# Antibody Fv replacements against a DUF4926 domain protein

The surface this Fv covers on its target, a DUF4926 domain-containing protein from Sphingobacteriia, spans several strands, short helices and neighboring loops. Part of it is rich in aspartate and glutamate, while an adjoining patch exposes nonpolar side chains. All target–binder complexes here are models, and the binding outcomes are predicted from them, not measured.

Target sequence: MDELVDKVVMVHPNLTQDPANRQGQTGSITNVVHENDEVFVRFDDNNIGLYSSDALFLLKPASLILESLRSAIYGIDYLDSKDIVGILDVYALQASGQIKEALKLAIRNETVRIASIVFVDDWIDRGYTDEQDRGQSPNIGR

Starting Fv: VH: EVQLLESGGGLVQPGGSLRLSCAASGFPIRNFQGNWVRQAPGKGLEWVSSIKRKTGKTYYADSVKGRFTISRDNSKNTLYLQMNSLRAEDTAVYYCAGKIKMEVRPVWGQGTTVTVSS VL: DIQMTQSPSSLSASVGDRVTITCRSSQRIMLVLNWYQQKPGKAPKLLIFVASNLNSGVPSRFRGSGSETDFTLTISGLQPEDSATYYCQQSYSLPFTFGGGTKVEIK

Backbone model:
């Protein structure tokens, strides 16, 4: 019932406290308790970890990823060729349903990360278009 | 390193008011999902109030709703509990407790004692 | 509201004994259960968080287990300093609720 259930997320790779020890791993959201900021993630071994929403990130909607490419094509923003290829690769992986692979690729390059991923707490607030966080994606050092 | 220190407790007559403070050190209070928990003499622990980290939305136990107000002041790095219309049954040690941004392990303060007595 | 039923309410045991305290929730709380130790006149001390994770500085003789509705705190090799009241607490949903406590005494 919750919109977040079944979404594929990645655990922040630099998380200092993770009882499940899943930093940088991907899993699927199984349950959310919003009033306590509790997000439950199932991993490939069927174990469940508990996270706050700001410890997880997911892919932006494909339309917003595509807008980053469109802006570069029209000369509004400069993106070098490696950044463009990286964003296209993430977009293609997302379009083919390879969400885990897309997330793993997206975190390798800061520009690709900014264009393609968002923290779950920001996703809940629809804040990935927030002016304070213009073009922002999770900074893995955040 | 991370510490929560409560203050502001004391003796007060029924119908009176007190404001409890919970000073945070080692982290910014804006990153804290804060709670007040109380323990009446000889009794167990009872949750009183919560404030959501990001939105600041507040929640209250039915026993205190309308009388108590949780808040925080980012400039003073402090969580507050304003207690109005106090009753004898509000007599307790009050603890500040909660979770810091990105963490699931709760942290607790030392407590401050409130006595409501004629 | 989620009720937390804790048993026993008290027990008496000897140094070196294995002590088991149980906590049962009235609803599924996944694994979102904490265990606290409280000595008279002191604040609760976190022992175990998220069902089974030992808090920093807590002796390894303490162990938490369980999930969903049935949870256990085990003390293997009871020590004199373990004389205290133990509480479970669900933090799955509001209102947060605590077990009634288990008073552990040393014979």
């Amino acid at each position: 019932m919750d919109e977040l259930v079944d979404k594929v997320v990645m655990v922040h790779p630099n998380l200092t406290q993770d009882p499940a020890n899943r930093q940088g791993q991907t899993g699927s959201i199984t349950n959310v308790v919003h009033e306590n900021d509790e997000v439950f993630v199932r991993f490939d071994d069927n174990n469940i970890g508990l996270y706050s929403s700001d410890a997880l990130f997911l892919l932006k909607p494909a339309s917003l990823i595509l807008e980053s490419l469109r802006s570069a094509i029209y000369g509004i923003d400069y993106l070098d060729s490696k950044d463009i290829v990286g964003i296209l690769d993430v977009y293609a992986l997302q379009a083919s349903g390879q969400i885990k692979e897309a997330l793993k690729l997206a975190i390798r390059n800061e520009t690709v990360r900014i264009a393609s991923i968002v923290f779950v707490d920001d996703w809940i607030d629809r804040g990935y278009t927030d002016e304070q966080d213009r073009g922002q994606s999770p900074n893995i050092g955040r | 390193e991370v510490q929560l220190l409560e203050s502001g407790g004391g003796l007060v007559q029924p119908g009176g008011s007190l404001r409890l403070s919970c000073a945070a050190s080692g982290f910014p209070i804006r990153n804290f999902q804060g709670n007040w928990v109380r323990q009446a003499p000889g009794k167990g622990l009872e949750w009183v109030s919560s404030i959501k980290r990001k939105t600041g939305k507040t929640y209250y136990a039915d026993s205190v709703k309308g009388r108590f107000t949780i808040s925080r002041d980012n400039s003073k790095n402090t969580l507050y509990l304003q207690m109005n219309s106090l009753r004898a049954e509000d007599t307790a040690v009050y603890y500040c407790a909660g979770k810091i941004k990105m963490e699931v392990r709760p942290v607790w303060g030392q407590g401050t004692t409130v006595t409501v007595s004629s | 509201d989620i009720q937390m039923t804790q048993s026993p309410s008290s027990l008496s045991a000897s140094v070196g004994d294995r002590v088991t305290i149980t906590c049962r929730s009235s609803q599924r709380i996944m694994l979102v259960l904490n265990w606290y130790q409280q000595k008279p006149g002191k604040a609760p001390k976190l022992l175990i968080f998220v069902a089974s994770n030992l808090n920093s500085g807590v002796p390894s003789r303490f162990r938490g287990s369980g999930s969903e509705t049935d949870f256990t705190l085990t003390i293997s090799g009871l020590q004199p300093e373990d004389s205290a009241t133990y509480y479970c607490q669900q933090s799955y949903s509001l209102p947060f609720t605590f077990g009634g406590g288990t008073k552990v005494e040393i014979k």

HC and LC mark the binder's heavy and light chains, each numbered sequentially. Every design is compared with the parent, meaning the best design so far.

## LC V32T

LC V32, in CDR-L1, rests against target F40 and L50. With threonine there, predicted affinity is about unchanged, and the parent stays. The similarly sized side chain keeps F40 and trades L50 for target E38, while LC S91 gains a hydrogen bond to E38. Polar gains may offset lost packing.

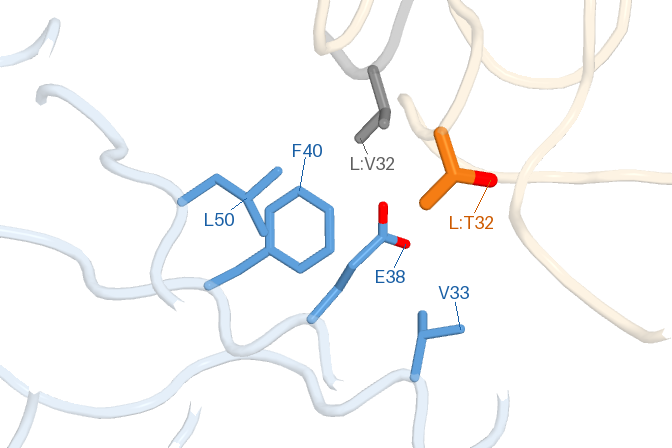
LC V32T beside target V33, E38, F40 and L50, with the old side chain gray, the new one orange and target residues blue. In every panel, a dashed line is a polar contact in that particular model; some don't hold up in repeat predictions, and the text doesn't count them.

## HC R105L + LC S93D

HC R105 in CDR-H3 grazes target Q17, and LC S93 in CDR-L3 only brushes target E35 and N36. The pair is strongly disfavored by the calculation and is dropped. No reliable pose emerges. Such marginal contacts explain little, though removing a positive charge and adding a negative one plausibly suits this acidic surface badly.

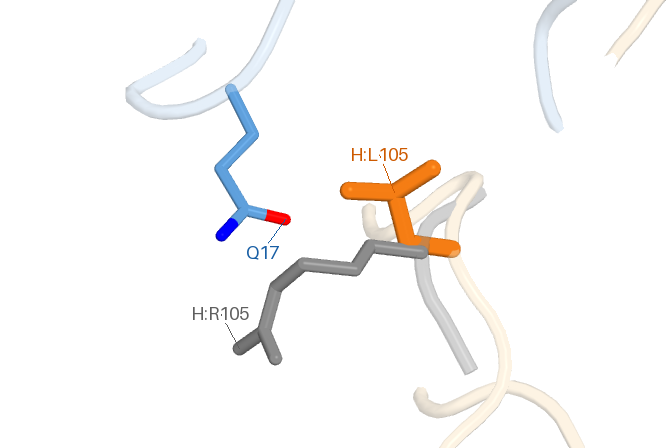
HC R105L near target Q17.

## HC R53Q + LC Y92R

HC R53 in CDR-H2 forms salt bridges with target D37, D54 and D121. LC Y92 in CDR-L3 lies against target V33 and F40 and hydrogen-bonds to N31 and, through its backbone, N36. This design is a far poorer predicted binder and is discarded. The glutamine finds no lasting partner, and the arginine merely skims target V33 and E35. Lost charge pairing and lost aromatic packing could each be responsible.

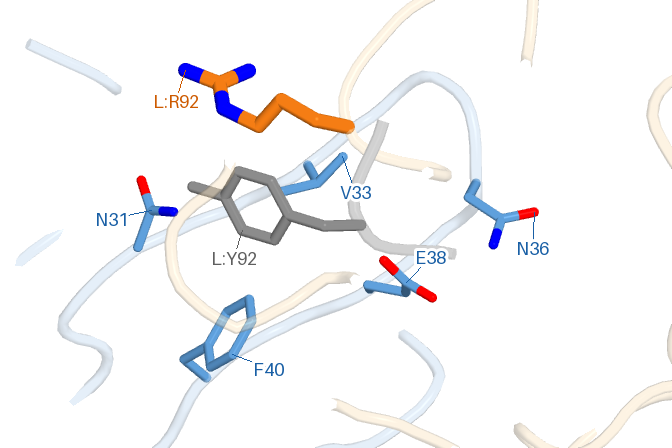
LC Y92R among target N31, V33, N36, E38 and F40.

## LC F49P

LC F49 is a framework residue that sits against target P19. Predicted affinity decreases sharply with proline, so the parent is retained. The complex cannot be modeled with confidence. Proline removes the aromatic ring and a backbone NH, which may both cost the P19 contact and distort the approach to CDR-L2.

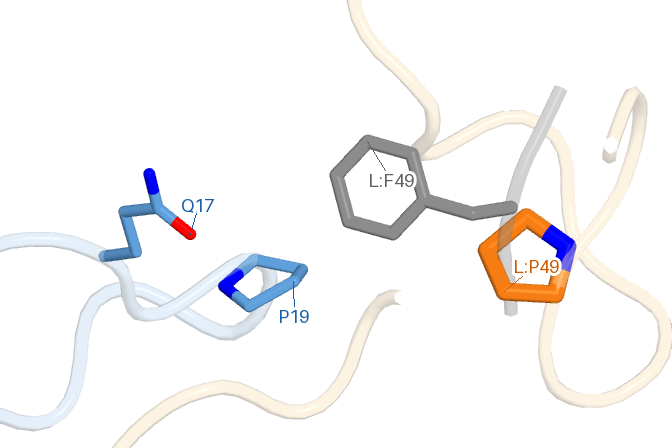
LC F49P near target Q17 and P19.

## HC R53K + LC S91A

HC R53 pairs with target D37, D54 and D121, while LC S91 in CDR-L3 lightly touches target N36 and E38. The result is expected to be a stronger binder and becomes the parent. Lysine keeps the D37 and D54 salt bridges but lets go of D121, alanine remains marginal, and LC F49 picks up target Q17. Positive charge seems to suffice without arginine's broader head, but the contacts neither explain the gain nor assign it to one replacement.

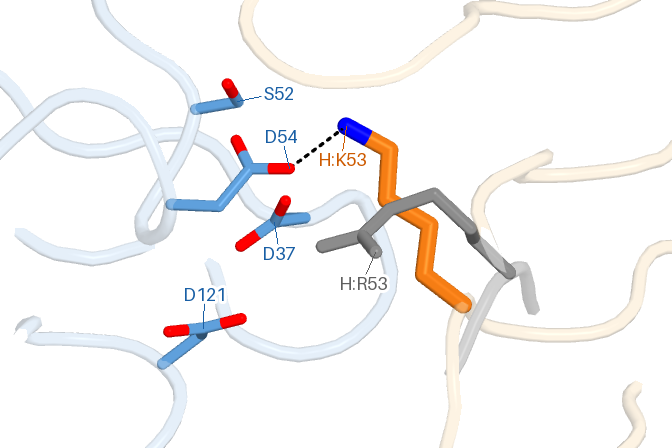
HC R53K with target D37, S52, D54 and D121.

## LC M30I

LC M30 in CDR-L1 leans on target F40. The calculation has no real preference between it and isoleucine, so the parent stands. The branched side chain meets the same ring, suggesting that either hydrophobic shape serves here.

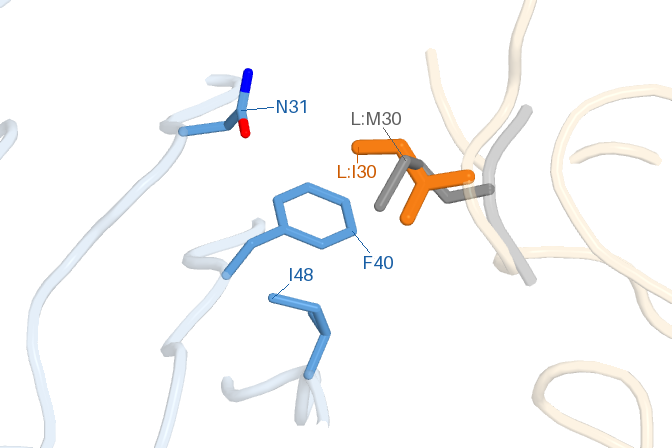
LC M30I beside target N31, F40 and I48.

## HC N31D + LC M30I

HC N31 in CDR-H1 has no persistent contact with the target, and LC M30 again starts against target F40. Predicted affinity increases, and both replacements are carried forward. The isoleucine keeps F40, and the aspartate stays out of contact. Elsewhere, HC Q33 gains a hydrogen bond to the target E35 backbone, and HC K53 settles against target D37. Since LC M30I alone is neutral, HC N31D probably contributes, perhaps by repositioning nearby loops or only in this combination.

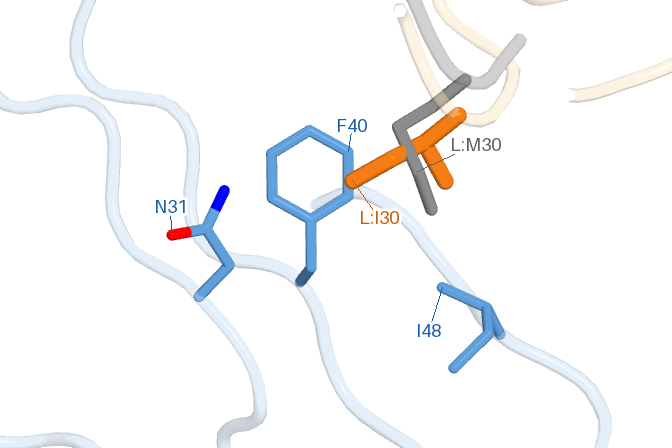
LC M30I with target N31, F40 and I48.

## HC K54Q + LC L31V

HC K54 in CDR-H2 makes a salt bridge to target D121, and LC L31 in CDR-L1 contacts target I48 and L50. This is a poorer predicted binder and is set aside. Glutamine only grazes target D121, D122 and D125, and the shorter valine loses steady contact. Either the missing charge or the reduced hydrophobic reach could account for the decline.

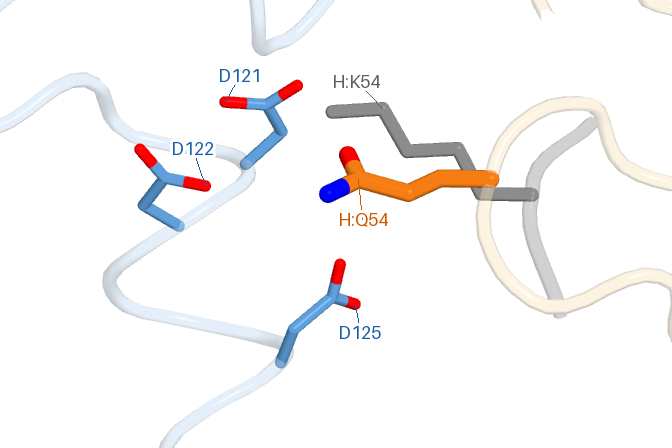
HC K54Q facing target D121, D122 and D125.

## HC V104Y + LC F96L

HC V104 in CDR-H3 nestles against target P19, L50 and Y51, with its backbone hydrogen-bonded to Q17. LC F96 in CDR-L3 rests on target N36. The design is expected to be a much weaker binder and is not kept. Of the valine's partners, tyrosine retains only L50, while the leucine hardly reaches N36. The ring may be too large for the valine's niche, although the two replacements are not separated.

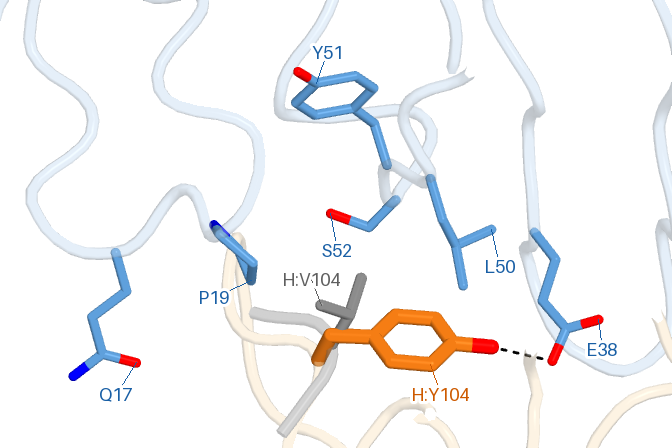
HC V104Y amid target Q17, P19, E38, L50, Y51 and S52.

## HC K54Y + LC L31R

These replacements remove the lysine paired with target D121 and the leucine lying on target I48 and L50. The calculation disfavors them, leaving the parent in place. Tyrosine hydrogen-bonds to target D54 instead, arginine finds no stable partner, and HC K53 loses its salt bridge to target D37. As with HC K54Q + LC L31V, a charge pair and a nonpolar contact vanish together, so either may matter.

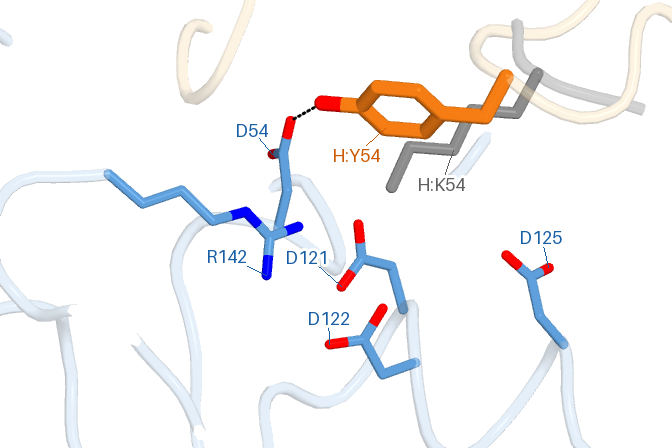
HC K54Y with target D54, D121, D122, D125 and R142.

## LC L31F + LC V32T

LC L31 covers target I48 and L50, and its neighbor LC V32 covers target F40 and L50. Predicted affinity holds roughly level, and the parent is unchanged. Phenylalanine spreads across target F40, I48, G49 and L50, while threonine makes only glancing contacts. The strands apparently accommodate a larger hydrophobic group, but the wider coverage brings no net benefit in this pairing.

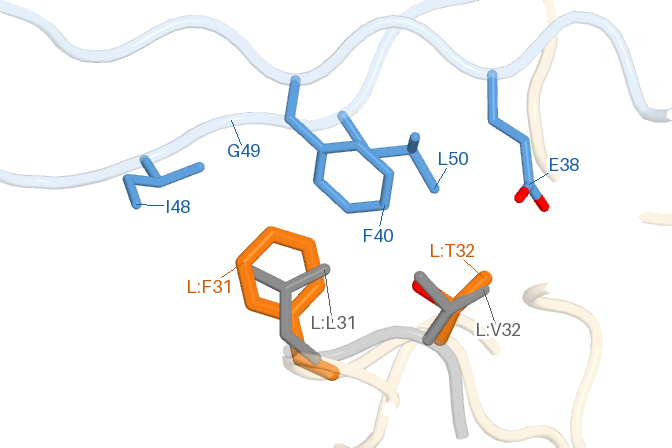
LC L31F and LC V32T over target E38, F40, I48, G49 and L50.

## LC F96Q

LC F96 presents its ring to target N36. The glutamine version is a better predicted binder and takes over as parent. It only brushes N36, so no new contact explains the gain. A polar side chain may suit this polar spot better than a bulky ring. The result also suggests that losing the ring is not, by itself, the trouble with HC V104Y + LC F96L.

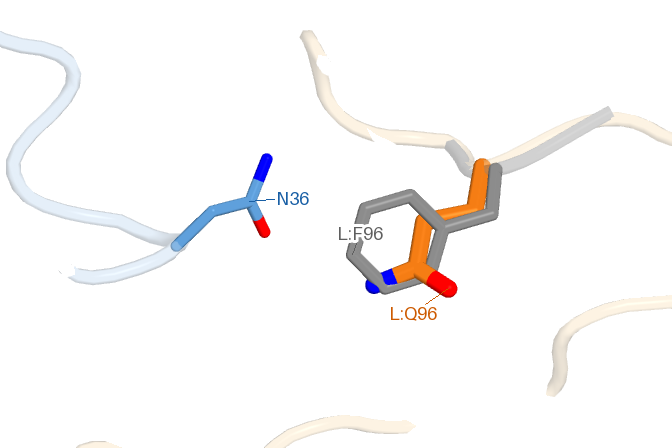
LC F96Q next to target N36.

## LC F49E + LC V50L

LC F49 sits on target P19, and LC V50 in CDR-L2 sits on target L50. The combination is heavily disfavored by the calculation and is dropped. Glutamate scarcely touches P19, and the new leucine shifts onto that proline, leaving target L50. HC E103 and HC V104 also lose their hydrogen bonds to target Q17. Together with LC F49P, this hints that an aromatic face suits P19, though the larger leucine may share the blame.

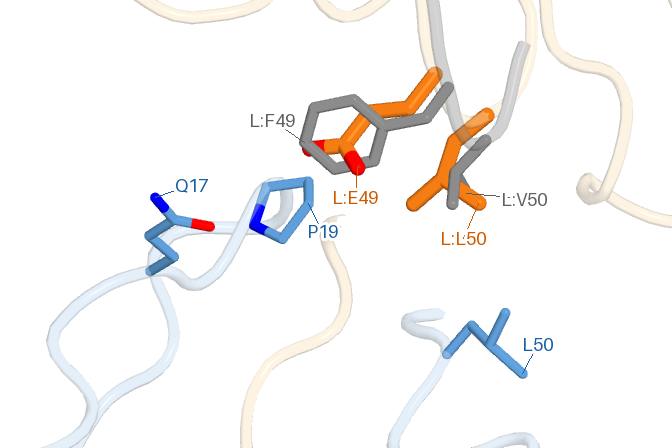
LC V50L and LC F49E near target Q17, P19 and L50.

## HC T55N + LC V32L

HC T55 in CDR-H2 just reaches target D125, while LC V32 now fits against target E38, F40 and L50. Predicted affinity decreases steeply, and the parent remains. Both new residues keep the same partners, so their own contacts do not explain the drop. Packing is lost elsewhere, between HC K53 and target D37, HC Y59 and target E35, and HC M102 and target F119. Leucine's extra bulk may nudge the Fv out of position, but the asparagine cannot be ruled out.

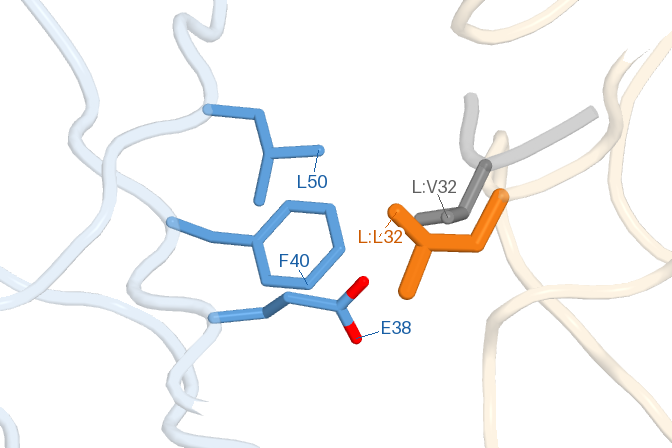
LC V32L against target E38, F40 and L50.

## HC K53Y + LC A91I

HC K53 bridges target D37 and D54, and the backbone of LC A91 hydrogen-bonds to target N36. This design is expected to be a far weaker binder and is discarded. The modeling gives no dependable arrangement of the complex. Tyrosine cannot supply the salt bridges, and isoleucine may crowd a close backbone approach.

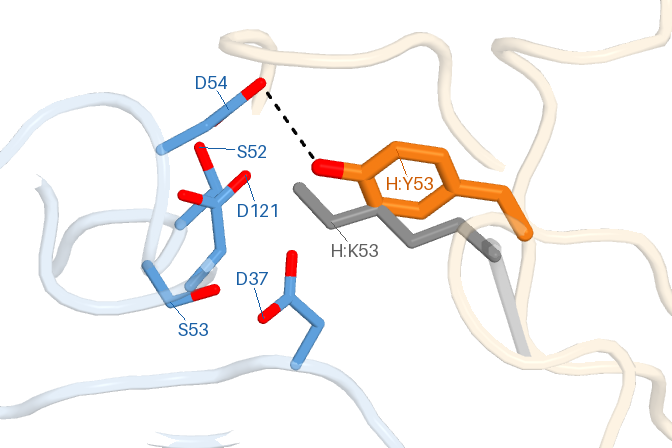
HC K53Y near target D37, S52, S53, D54 and D121.

## HC E103V

HC E103 in CDR-H3 lies along target Q17 and hydrogen-bonds to it. Valine gives a much poorer predicted binder, so glutamate stays. The new side chain only skims target Q17 and S52, the HC V104 backbone loses its bond to Q17, and HC M102 leaves target F119. Glutamate probably helps anchor the loop, which a short nonpolar side chain cannot do.

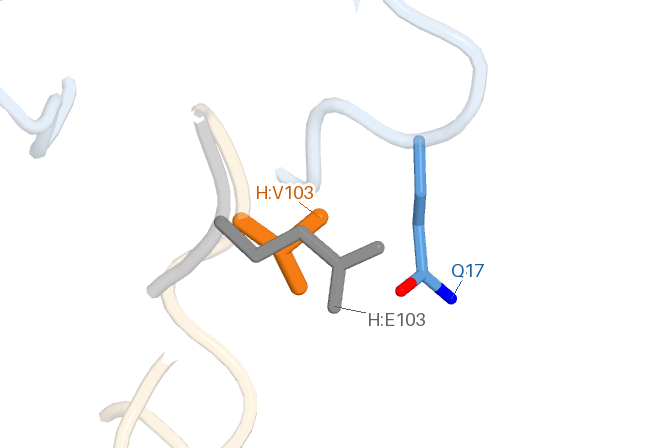
HC E103V beside target Q17.

## HC K53S + LC A91S

The starting contacts are again the HC K53 salt bridges to target D37 and D54 and the LC A91 backbone bond to target N36. The calculation strongly disfavors the two serines, and neither is kept. HC S53 has no lasting contact, LC S91 preserves the backbone bond, and HC E103 releases target Q17. The lost charge is the likelier cause: every design with a neutral HC residue 53 fares far worse, though each carries a second replacement.

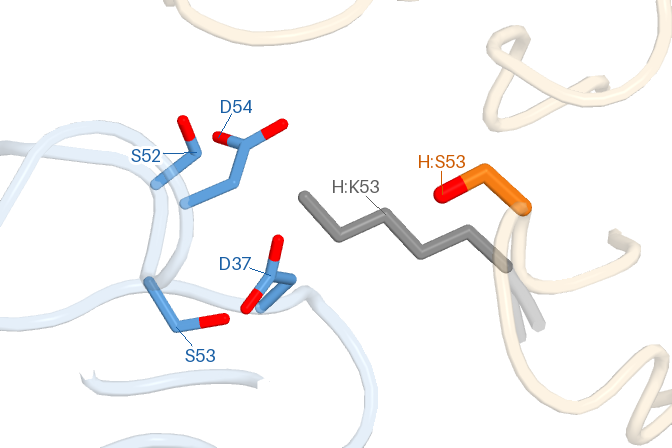
HC K53S with target D37, S52, S53 and D54.

## The resulting Fv

The best design carries HC N31D + HC R53K + LC M30I + LC S91A + LC F96Q. It is a far better predicted binder than the starting Fv, with a confidently modeled interface.

Final Fv: VH: EVQLLESGGGLVQPGGSLRLSCAASGFPIRDFQGNWVRQAPGKGLEWVSSIKKKTGKTYYADSVKGRFTISRDNSKNTLYLQMNSLRAEDTAVYYCAGKIKMEVRPVWGQGTTVTVSS VL: DIQMTQSPSSLSASVGDRVTITCRSSQRIILVLNWYQQKPGKAPKLLIFVASNLNSGVPSRFRGSGSETDFTLTISGLQPEDSATYYCQQAYSLPQTFGGGTKVEIK

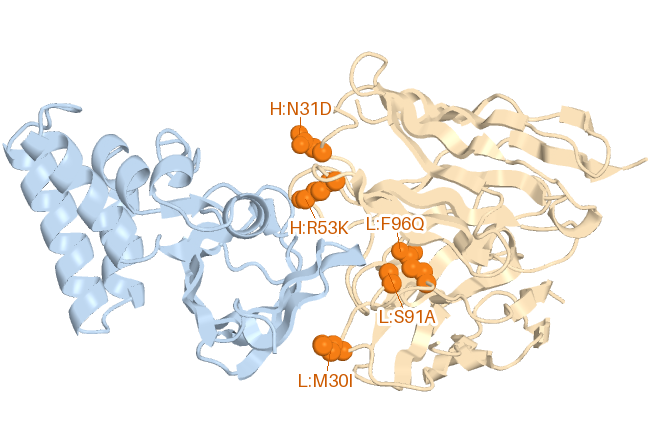
The whole final complex, with the target pale blue, the binder pale orange and side chains that differ from the start as orange spheres.

## What this target wants from a binder

The predictions favor positive charge in CDR-H2, with HC K53 between target D37 and D54 and HC K54 facing target D121 and D122. In CDR-H3, they favor a hydrogen-bonding HC E103 at target Q17 and a compact HC V104 against target P19, L50 and Y51. HC M102, never varied, adds broad packing on target H12, L15, D54, A55 and F119.

On the light chain, the favored designs keep aromatic LC F49 on target P19 and LC Y92 on target V33 and F40. Hydrophobic side chains suit LC positions 30 and 31, while a small valine or threonine fits position 32. Near target N36, the calculation prefers glutamine to phenylalanine at LC 96, and the best design has a small residue at LC 91. Aspartate at HC 31 appears helpful without touching the target.

The predictions argue against proline at LC 49 and valine at HC 103. Less certainly, because the evidence comes from paired replacements, they discourage neutralizing HC 53 or 54, combining HC R105L with LC S93D, or adding bulk at HC 104 and LC 32, 50 or 91.